# Editing a minibinder against riboflavin kinase

The target was riboflavin kinase from Enterococcus faecium: ILVLLDSGQVKEAAKLLGCTYEVEGVVVHGDARGRLLGFPTANVKVKSTVHLPKEGVYVSEIKIGETWYPAMGSIGHNDTFGEGRELTVELYILDFNQDIYGEHVAVRWNQFLRDQVKFSSVEELIEQLKEDEQATAEYFSQQ

We began with this 87-residue minibinder: QKHVKFSLFTQILLYAMFRAIEKILKKENLSDDDFKEVRFLLEELKEILEEFEEKSDDDDDDLLDSLFEFREKYLERVEEIEEKNQQ

Predicted starting complex, target first:
Amino acid sequence: ILVLLDSGQVKEAAKLLGCTYEVEGVVVHGDARGRLLGFPTANVKVKSTVHLPKEGVYVSEIKIGETWYPAMGSIGHNDTFGEGRELTVELYILDFNQDIYGEHVAVRWNQFLRDQVKFSSVEELIEQLKEDEQATAEYFSQQ
Amino acid sequence: QKHVKFSLFTQILLYAMFRAIEKILKKENLSDDDFKEVRFLLEELKEILEEFEEKSDDDDDDLLDSLFEFREKYLERVEEIEEKNQQ
């Protein structure tokens, strides 16, 4: 199962587990800019003993209270100018505008969408992220 | 070989900022608070871009240049809308 998670094969891992792979954590303030802007993103701190899947962008869900919300999830490192070495977990929660700082949450990793892509223009970045969001929404519409 | 300077984390933040700005600018009637919020977001974007520019001596990042230009276009659009509202 761990080998499947490490290669981003979260659907295959879920078949062996009998359920979607999920991790628990706490919503924290990540980068100060995200906190100041009040975006519908959640930076989730997980324990160091938690095994995260491959870095990349995922179709995800986040459980807040008793409700699961569709999200676009990411696993990655901080910006690479120096010492950013910890893996970070961020969820972009679809159609969501509540402050959930400090909430205990669970995150499901439903489908791997892609690795990080190098962009040469803002238009490429927007179009890719828009496609990711659309793919996420389509995934949940087809349940 | 070109390296990715913007983490996946930062890319999502930038996308969310652009969506927020577009949502506000698409309103039929913008309030003074709406203009303040957009200008705040554009100033935060500037600080992000300047940080990346300062920390990287490799200034051949086409995305960074594109982001600076994109920000300027938004500022022009904001000024145009604001002028129309004052007529």
């Amino acid at each position: 199962i761990l080998v499947l998670l490490d290669s981003g094969q979260v659907k295959e891992a879920a078949k062996l587990l009998g359920c979607t792979y999920e991790v628990e954590g706490v919503v924290v303030h990540g980068d100060a800019r995200g906190r100041l802007l009040g975006f519908p993103t959640a930076n989730v701190k997980v324990k160091s003993t938690v095994h995260l899947p491959k870095e990349g962008v995922y179709v995800s869900e986040i459980k807040i209270g008793e409700t699961w919300y569709p999200a676009m999830g990411s696993i990655g490192h901080n910006d690479t100018f120096g010492e950013g070495r910890e893996l970070t977990v961020e969820l972009y929660i679809l159609d969501f505008n509540q402050d959930i700082y400090g909430e205990h949450v669970a995150v499901r990793w439903n489908q791997f969408l892609r690795d990080q892509v190098k962009f040469s223009s803002v238009e490429e970045l927007i179009e890719q992220l828009k496609e990711d969001e659309q793919a996420t929404a389509e995934y949940f519409s087809q349940q | 070989q070109k390296h990715v300077k913007f983490s996946l984390f930062t890319q999502i933040l930038l996308y969310a900022m652009f969506r927020a700005i577009e949502k506000i600018l698409k309103k039929e009637n913008l309030s003074d608070d709406d203009f303040k919020e957009v200008r705040f977001l554009l100033e935060e974007l500037k600080e992000i871009l300047e940080e990346f520019e300062e920390k990287s001596d490799d200034d051949d990042d086409d995305l960074l240049d594109s982001l600076f230009e994109f920000r300027e276009k938004y500022l022009e659009r904001v000024e145009e809308i604001e002028e129309k509202n004052q007529q």

First, the site. The binder's helix 1 lay between the target's Leu37 and Phe39 and a target helix bearing Leu125, Ile126 and Leu129, reaching strand residues Glu90 and Tyr92. Helix 2 met the target's Arg33 and Phe81, and helix 3 its Phe119 through Val122. Every structure and binding change here was computed rather than measured. Each trial edited the best design so far, which we'll call the reference.

## Trial 1: alanine 16 to arginine, phenylalanine 40 to glutamate, leucine 63 to phenylalanine

These edits spanned all three binder helices. Ala16 had touched the target's Phe39, Phe40 its Leu37, and Leu63 its Phe119 through Ser121.

Here's the takeaway: predicted binding deteriorated sharply. Arg16 hydrogen-bonded to the target's Tyr92, but Glu40 and Phe63 found no lasting partners, and the binder shifted. Added bulk may have displaced it, though no edit was isolated.

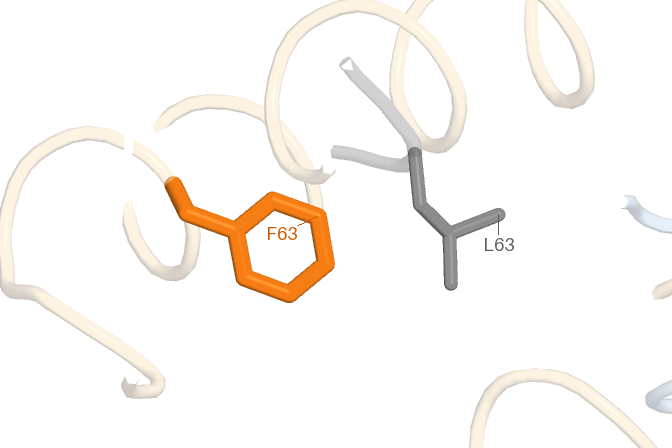
Leucine 63 to phenylalanine, with the old binder overlaid on the new pose, the old side chain gray and the new orange; target residues, otherwise blue, are too distant to appear. These views use one predicted model apiece and draw its polar contacts as dashes; only those that persist from model to model count as bonds in the text.

## Trial 2: phenylalanine 9 to asparagine, glutamate 51 to tyrosine, phenylalanine 52 to glycine

Phe9, in helix 1, had touched the target's Asn43 and Glu90. In helix 2, Glu51 had paired with the target's Arg33, while Phe52 met its Asp79 and Phe81.

The modelled interface was plausibly as stable as before. Asn9 hydrogen-bonded to the target's Asn43, while Tyr51 and Gly52 disengaged. New polar contacts perhaps offset the losses.

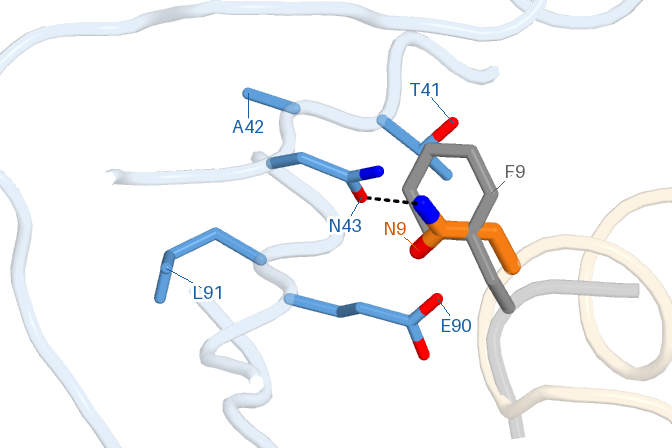
Phenylalanine 9 to asparagine, overlaid on the new pose, near target Thr41, Asn43 and Glu90.

## Trial 3: arginine 19 to valine, glutamate 44 to glutamine, leucine 63 to histidine

Arg19, in helix 1, had hydrogen-bonded to the target's Tyr92 and formed a salt bridge with its Glu133. Glu44 had touched the target's Leu37, and Leu63 its Phe119 loop.

The model's output was severely impaired binding. No reliable pose emerged, so contacts couldn't explain it.

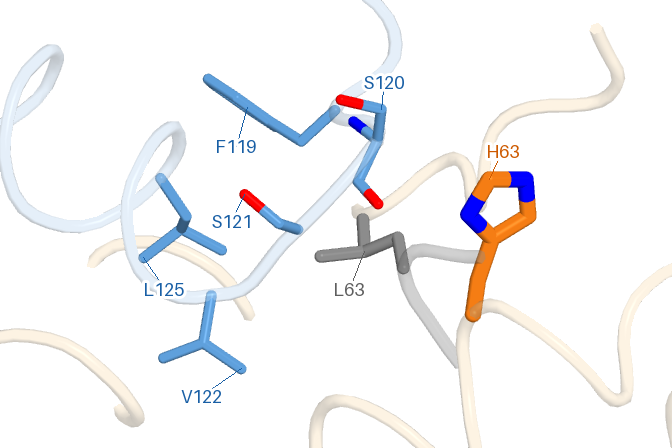
Leucine 63 to histidine, with target Phe119 through Val122.

## Trial 4: phenylalanine 52 to leucine

The binder's Phe52 had rested against the target's Asp79 and Phe81.

Judged against the reference, the predicted hold was neither firmer nor looser. Leu52 made no persistent target contact, suggesting that the ring had contributed little.

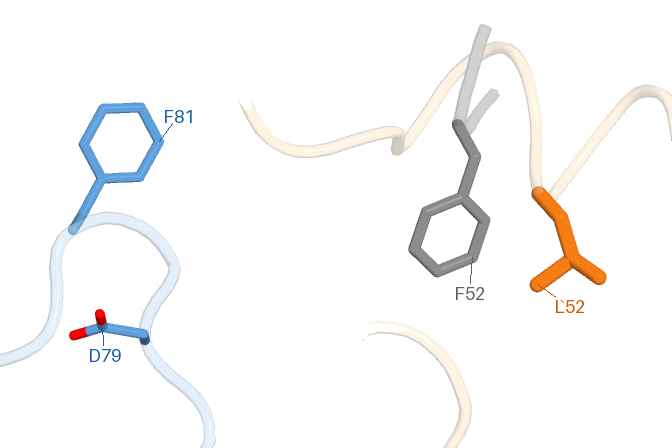
Phenylalanine 52 to leucine, with target Asp79 and Phe81.

## Trial 5: phenylalanine 6 to threonine

In the binder's opening loop, Phe6 had made a backbone hydrogen bond to the target's Gln116.

According to the prediction, threonine made the binder no better or worse at holding on. Thr6 only grazed Gln116, and hydrogen bonds to the target's Asp79 disappeared. A new one, from binder Gln11 to target Arg114, may have compensated.

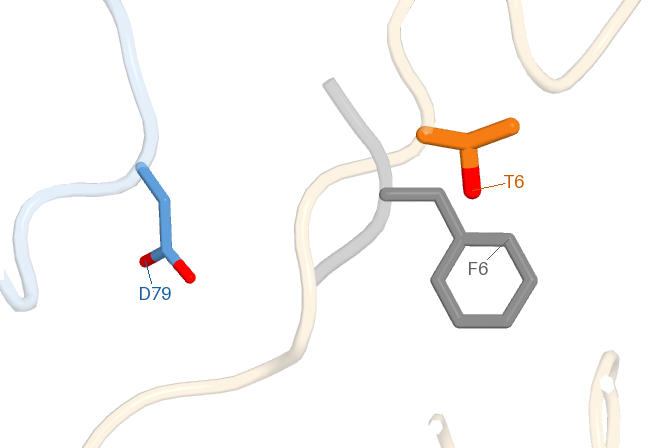
Phenylalanine 6 to threonine, with target Asp79.

## Trial 6: glutamate 44 to phenylalanine

Glu44, in helix 2, had leaned on the target's Leu37.

The takeaway this time: predicted binding held steady. Phe44 touched the target's Arg33 as well as Leu37, but extra nonpolar surface here apparently bought little.

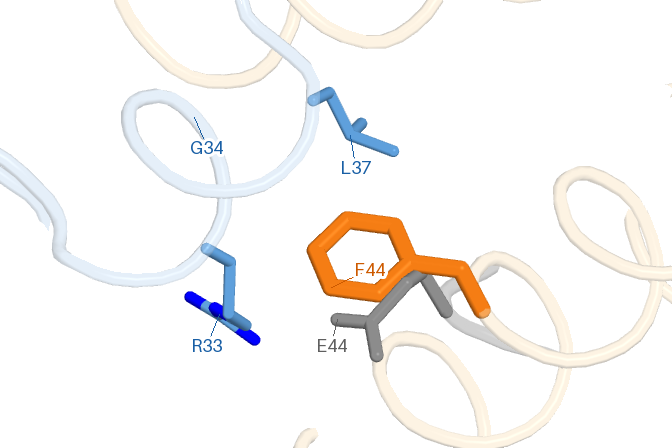
Glutamate 44 to phenylalanine, with target Arg33, Gly34 and Leu37.

## Trial 7: leucine 8 to methionine, tyrosine 15 to glycine, methionine 17 to phenylalanine

In helix 1, Leu8 had touched the target's Gly56 and Ser74, and Met17 its Leu37 and Phe39. Tyr15 had lain against the target's Tyr92, Ile126, Leu129 and Lys130, hydrogen-bonding to Glu133.

The computed interface was plausibly less stable. Met8 reached the target's Val57 and Phe17 kept its contact with Leu37, but Gly15 scarcely met the target. Losing the tyrosine ring was a likely contributor, especially as glycine also tends to destabilize helices.

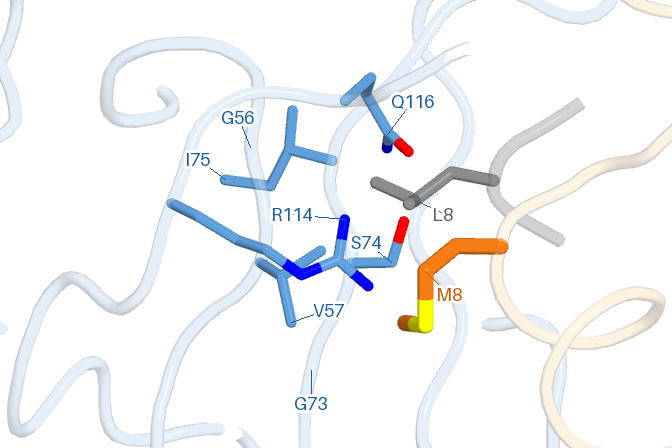
Leucine 8 to methionine, with target Gly56, Val57 and Ser74.

## Trial 8: phenylalanine 6 to tyrosine, glutamate 51 to lysine, phenylalanine 70 to leucine

Phe6 had hydrogen-bonded to the target's Gln116, and Glu51 had paired with its Arg33. Phe70, in helix 3, had covered the target's Val122 and Ile126.

The model reported essentially unaltered binding. Tyr6 disengaged, Leu70 kept only Val122, and Lys51 put positive charge beside the target's Arg33. That salt bridge seemed dispensable.

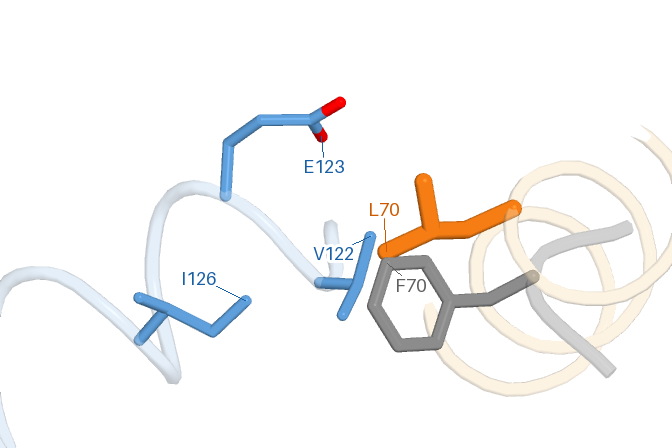
Phenylalanine 70 to leucine, with target Val122, Glu123 and Ile126.

## Trial 9: phenylalanine 9 to valine

The binder's Phe9 had sat against the target's Asn43 and Glu90.

Compared with the reference, the modelled grip was neither tighter nor looser. Val9 touched the target's Thr41 and Glu90, with a backbone hydrogen bond to the latter. An aromatic ring appeared unnecessary here.

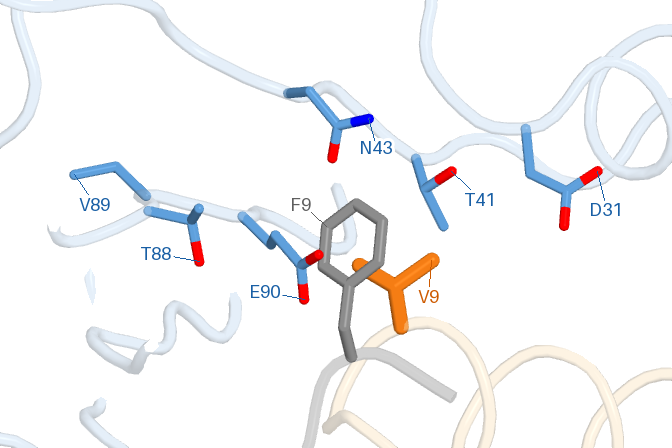
Phenylalanine 9 to valine, with target Thr41, Asn43 and Glu90.

## Trial 10: glutamine 11 to histidine

Gln11, in helix 1, had touched the target's Phe119 and Leu125.

By the prediction, the binder held on no better or worse. His11 kept both partners, presumably filling much the same space. Our reference was still the starting design.

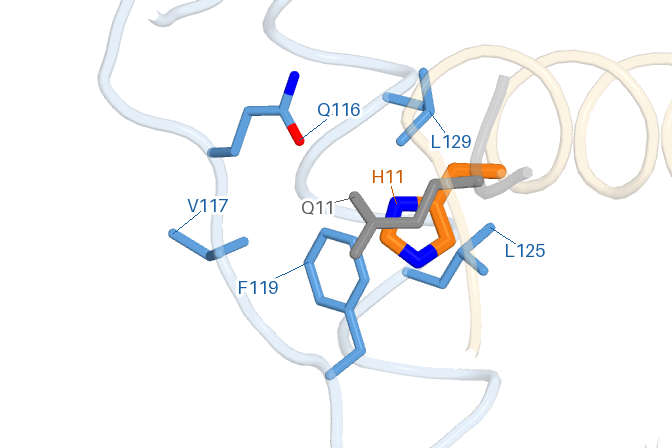
Glutamine 11 to histidine, with target Phe119 and Leu125.

## Trial 11: lysine 5 to glutamine, leucine 8 to phenylalanine, phenylalanine 40 to glutamate

Lys5, in the opening loop, had brushed the target's Asp79 through Phe81. Leu8 had met the target's Gly56 and Ser74, and Phe40 its Leu37.

Here's the takeaway: predicted binding improved, and all three edits entered the reference. Phe8 nestled among the target's Val57, Met72, Ser74, Glu90 and Tyr92. Gln5 made a backbone-to-backbone hydrogen bond with the target's Thr80, while Glu40 lost contact. Fuller packing by the ring was a plausible reason, though the edits weren't tested separately.

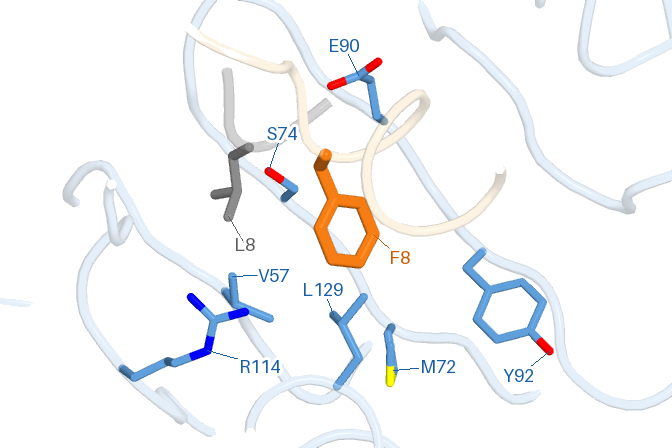
Leucine 8 to phenylalanine, with target Val57, Met72, Ser74, Glu90 and Tyr92.

## Trial 12: phenylalanine 8 to methionine, leucine 41 to phenylalanine, leucine 63 to phenylalanine

Phe8 had occupied that pocket on the target's strands. Leu41, in helix 2, had skimmed the target's Leu37, and Leu63 had met its Phe119 loop.

The predicted interface was plausibly far less stable. With no dependable pose, the cause stayed open, but notice that position 63 was again involved.

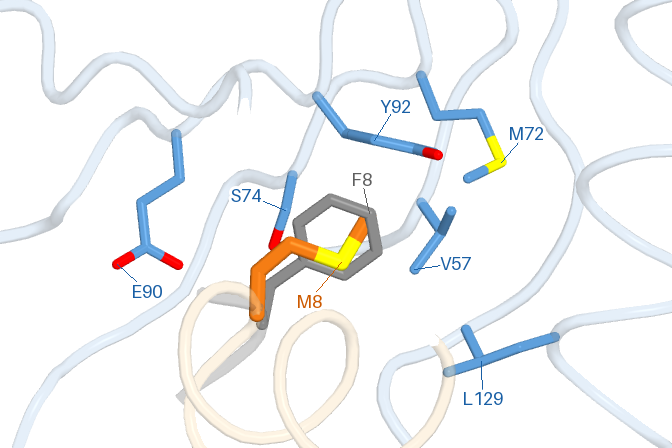
Phenylalanine 8 to methionine, with target Val57, Met72 and Tyr92.

## Trial 13: phenylalanine 6 to glutamine, phenylalanine 9 to histidine, leucine 67 to glutamine

In this reference, Phe6 had grazed the target's Asp79, and Leu67, in helix 3, had touched its Val122. Phe9 had met the target's Asp31, Gly34 and Thr41, with a backbone hydrogen bond to Glu90.

The model's output was impaired binding. His9 hydrogen-bonded to Asp31 and Thr41, Gln67 kept Val122, and Gln6 disengaged. Binder Ser7 lost its hydrogen bonds to target Asp79, but that had been tolerated before, so the contacts gave no clear explanation.

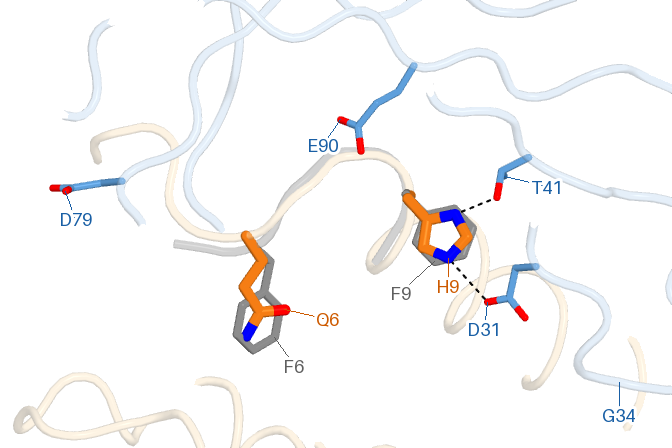
Phenylalanine 9 to histidine and phenylalanine 6 to glutamine, with target Asp31, Thr41 and Asp79.

## Trial 14: isoleucine 12 to valine, tyrosine 15 to phenylalanine, phenylalanine 52 to tyrosine

Ile12, in helix 1, had touched the target's Tyr92 and Leu129, and Phe52 its Asp79 and Phe81. Tyr15 had met the target's Ile126, Leu129 and Lys130, hydrogen-bonding to Glu133.

Against the reference, the predicted hold was about equal, and the edits weren't kept. Val12 touched the target's Pro40, Thr41 and Tyr92, and Tyr52 hydrogen-bonded to its Asp79. Phe15 retained the packing without the hydrogen bond, suggesting that the ring mattered more than the hydroxyl.

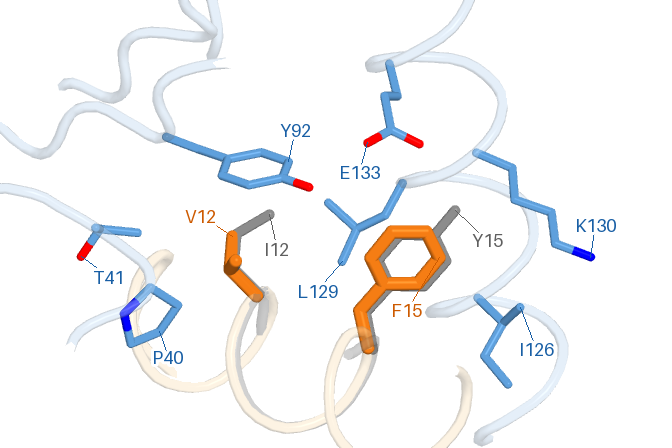
Tyrosine 15 to phenylalanine and isoleucine 12 to valine, with target Tyr92, Leu129 and Glu133.

## Trial 15: methionine 17 to glutamate

The binder's Met17 had rested on the target's Leu37.

According to the prediction, glutamate made the binder far worse at holding on. Glu17 found no stable partner, and the pose moved. Charges are costly to remove from water, so this nonpolar neighborhood probably disfavored one.

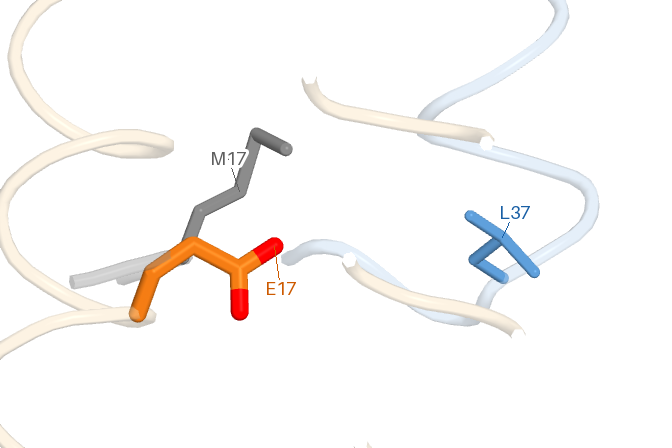
Methionine 17 to glutamate, with target Leu37.

## Trial 16: phenylalanine 9 to isoleucine

The binder's Phe9 had contacted the target's Asp31, Gly34, Thr41 and Glu90.

The takeaway: predicted binding improved, and the edit was kept. Ile9 settled against the target's Thr41, Asn43 and Glu90. Binder Leu13 gained contact with target Asp31, while binder Met17 left target Leu37. Isoleucine may have fitted these strands better than the ring did. The smaller valine had made little difference, though in a different reference.

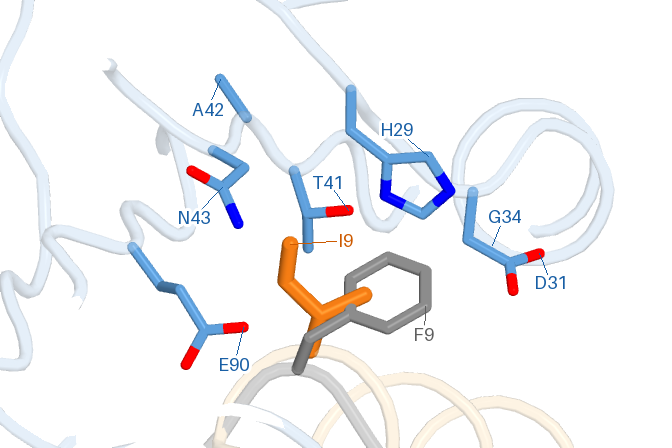
Phenylalanine 9 to isoleucine, with target Thr41, Asn43 and Glu90.

## The edits carried forward

The best design combined lysine 5 to glutamine, leucine 8 to phenylalanine, phenylalanine 9 to isoleucine and phenylalanine 40 to glutamate. Its predicted binding was far better than the start's, with a confidently modelled interface.

Its sequence was: QKHVQFSFITQILLYAMFRAIEKILKKENLSDDDFKEVRELLEELKEILEEFEEKSDDDDDDLLDSLFEFREKYLERVEEIEEKNQQ

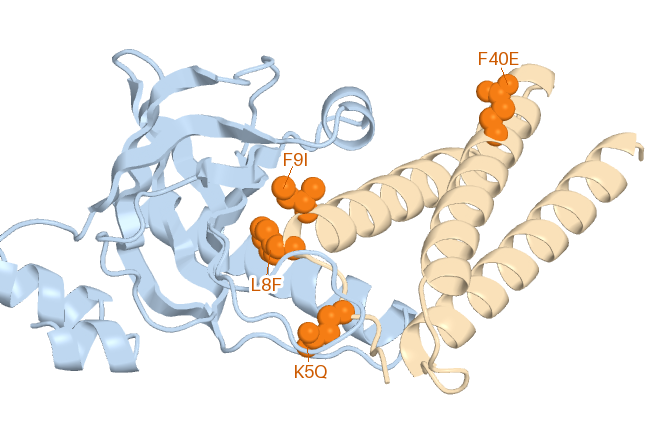
The final complex, with the target pale blue, the binder pale orange and the changed side chains as orange spheres.

So what did this target want? The predictions favored a largely nonpolar face on binder helix 1: phenylalanine at 8 against the target's strands, isoleucine at 9, and an aromatic ring at 15 against the target's Ile126 and Leu129. Only the gain from isoleucine was isolated. Binder positions 6, 44, 51 and 52 appeared more forgiving.

The predictions also favored keeping binder position 17 nonpolar and, above all, avoiding glutamate there. More tentatively, they argued against glycine at 15 and against replacing the binder's Leu63, since every variant that replaced it fared far worse, though always alongside other edits.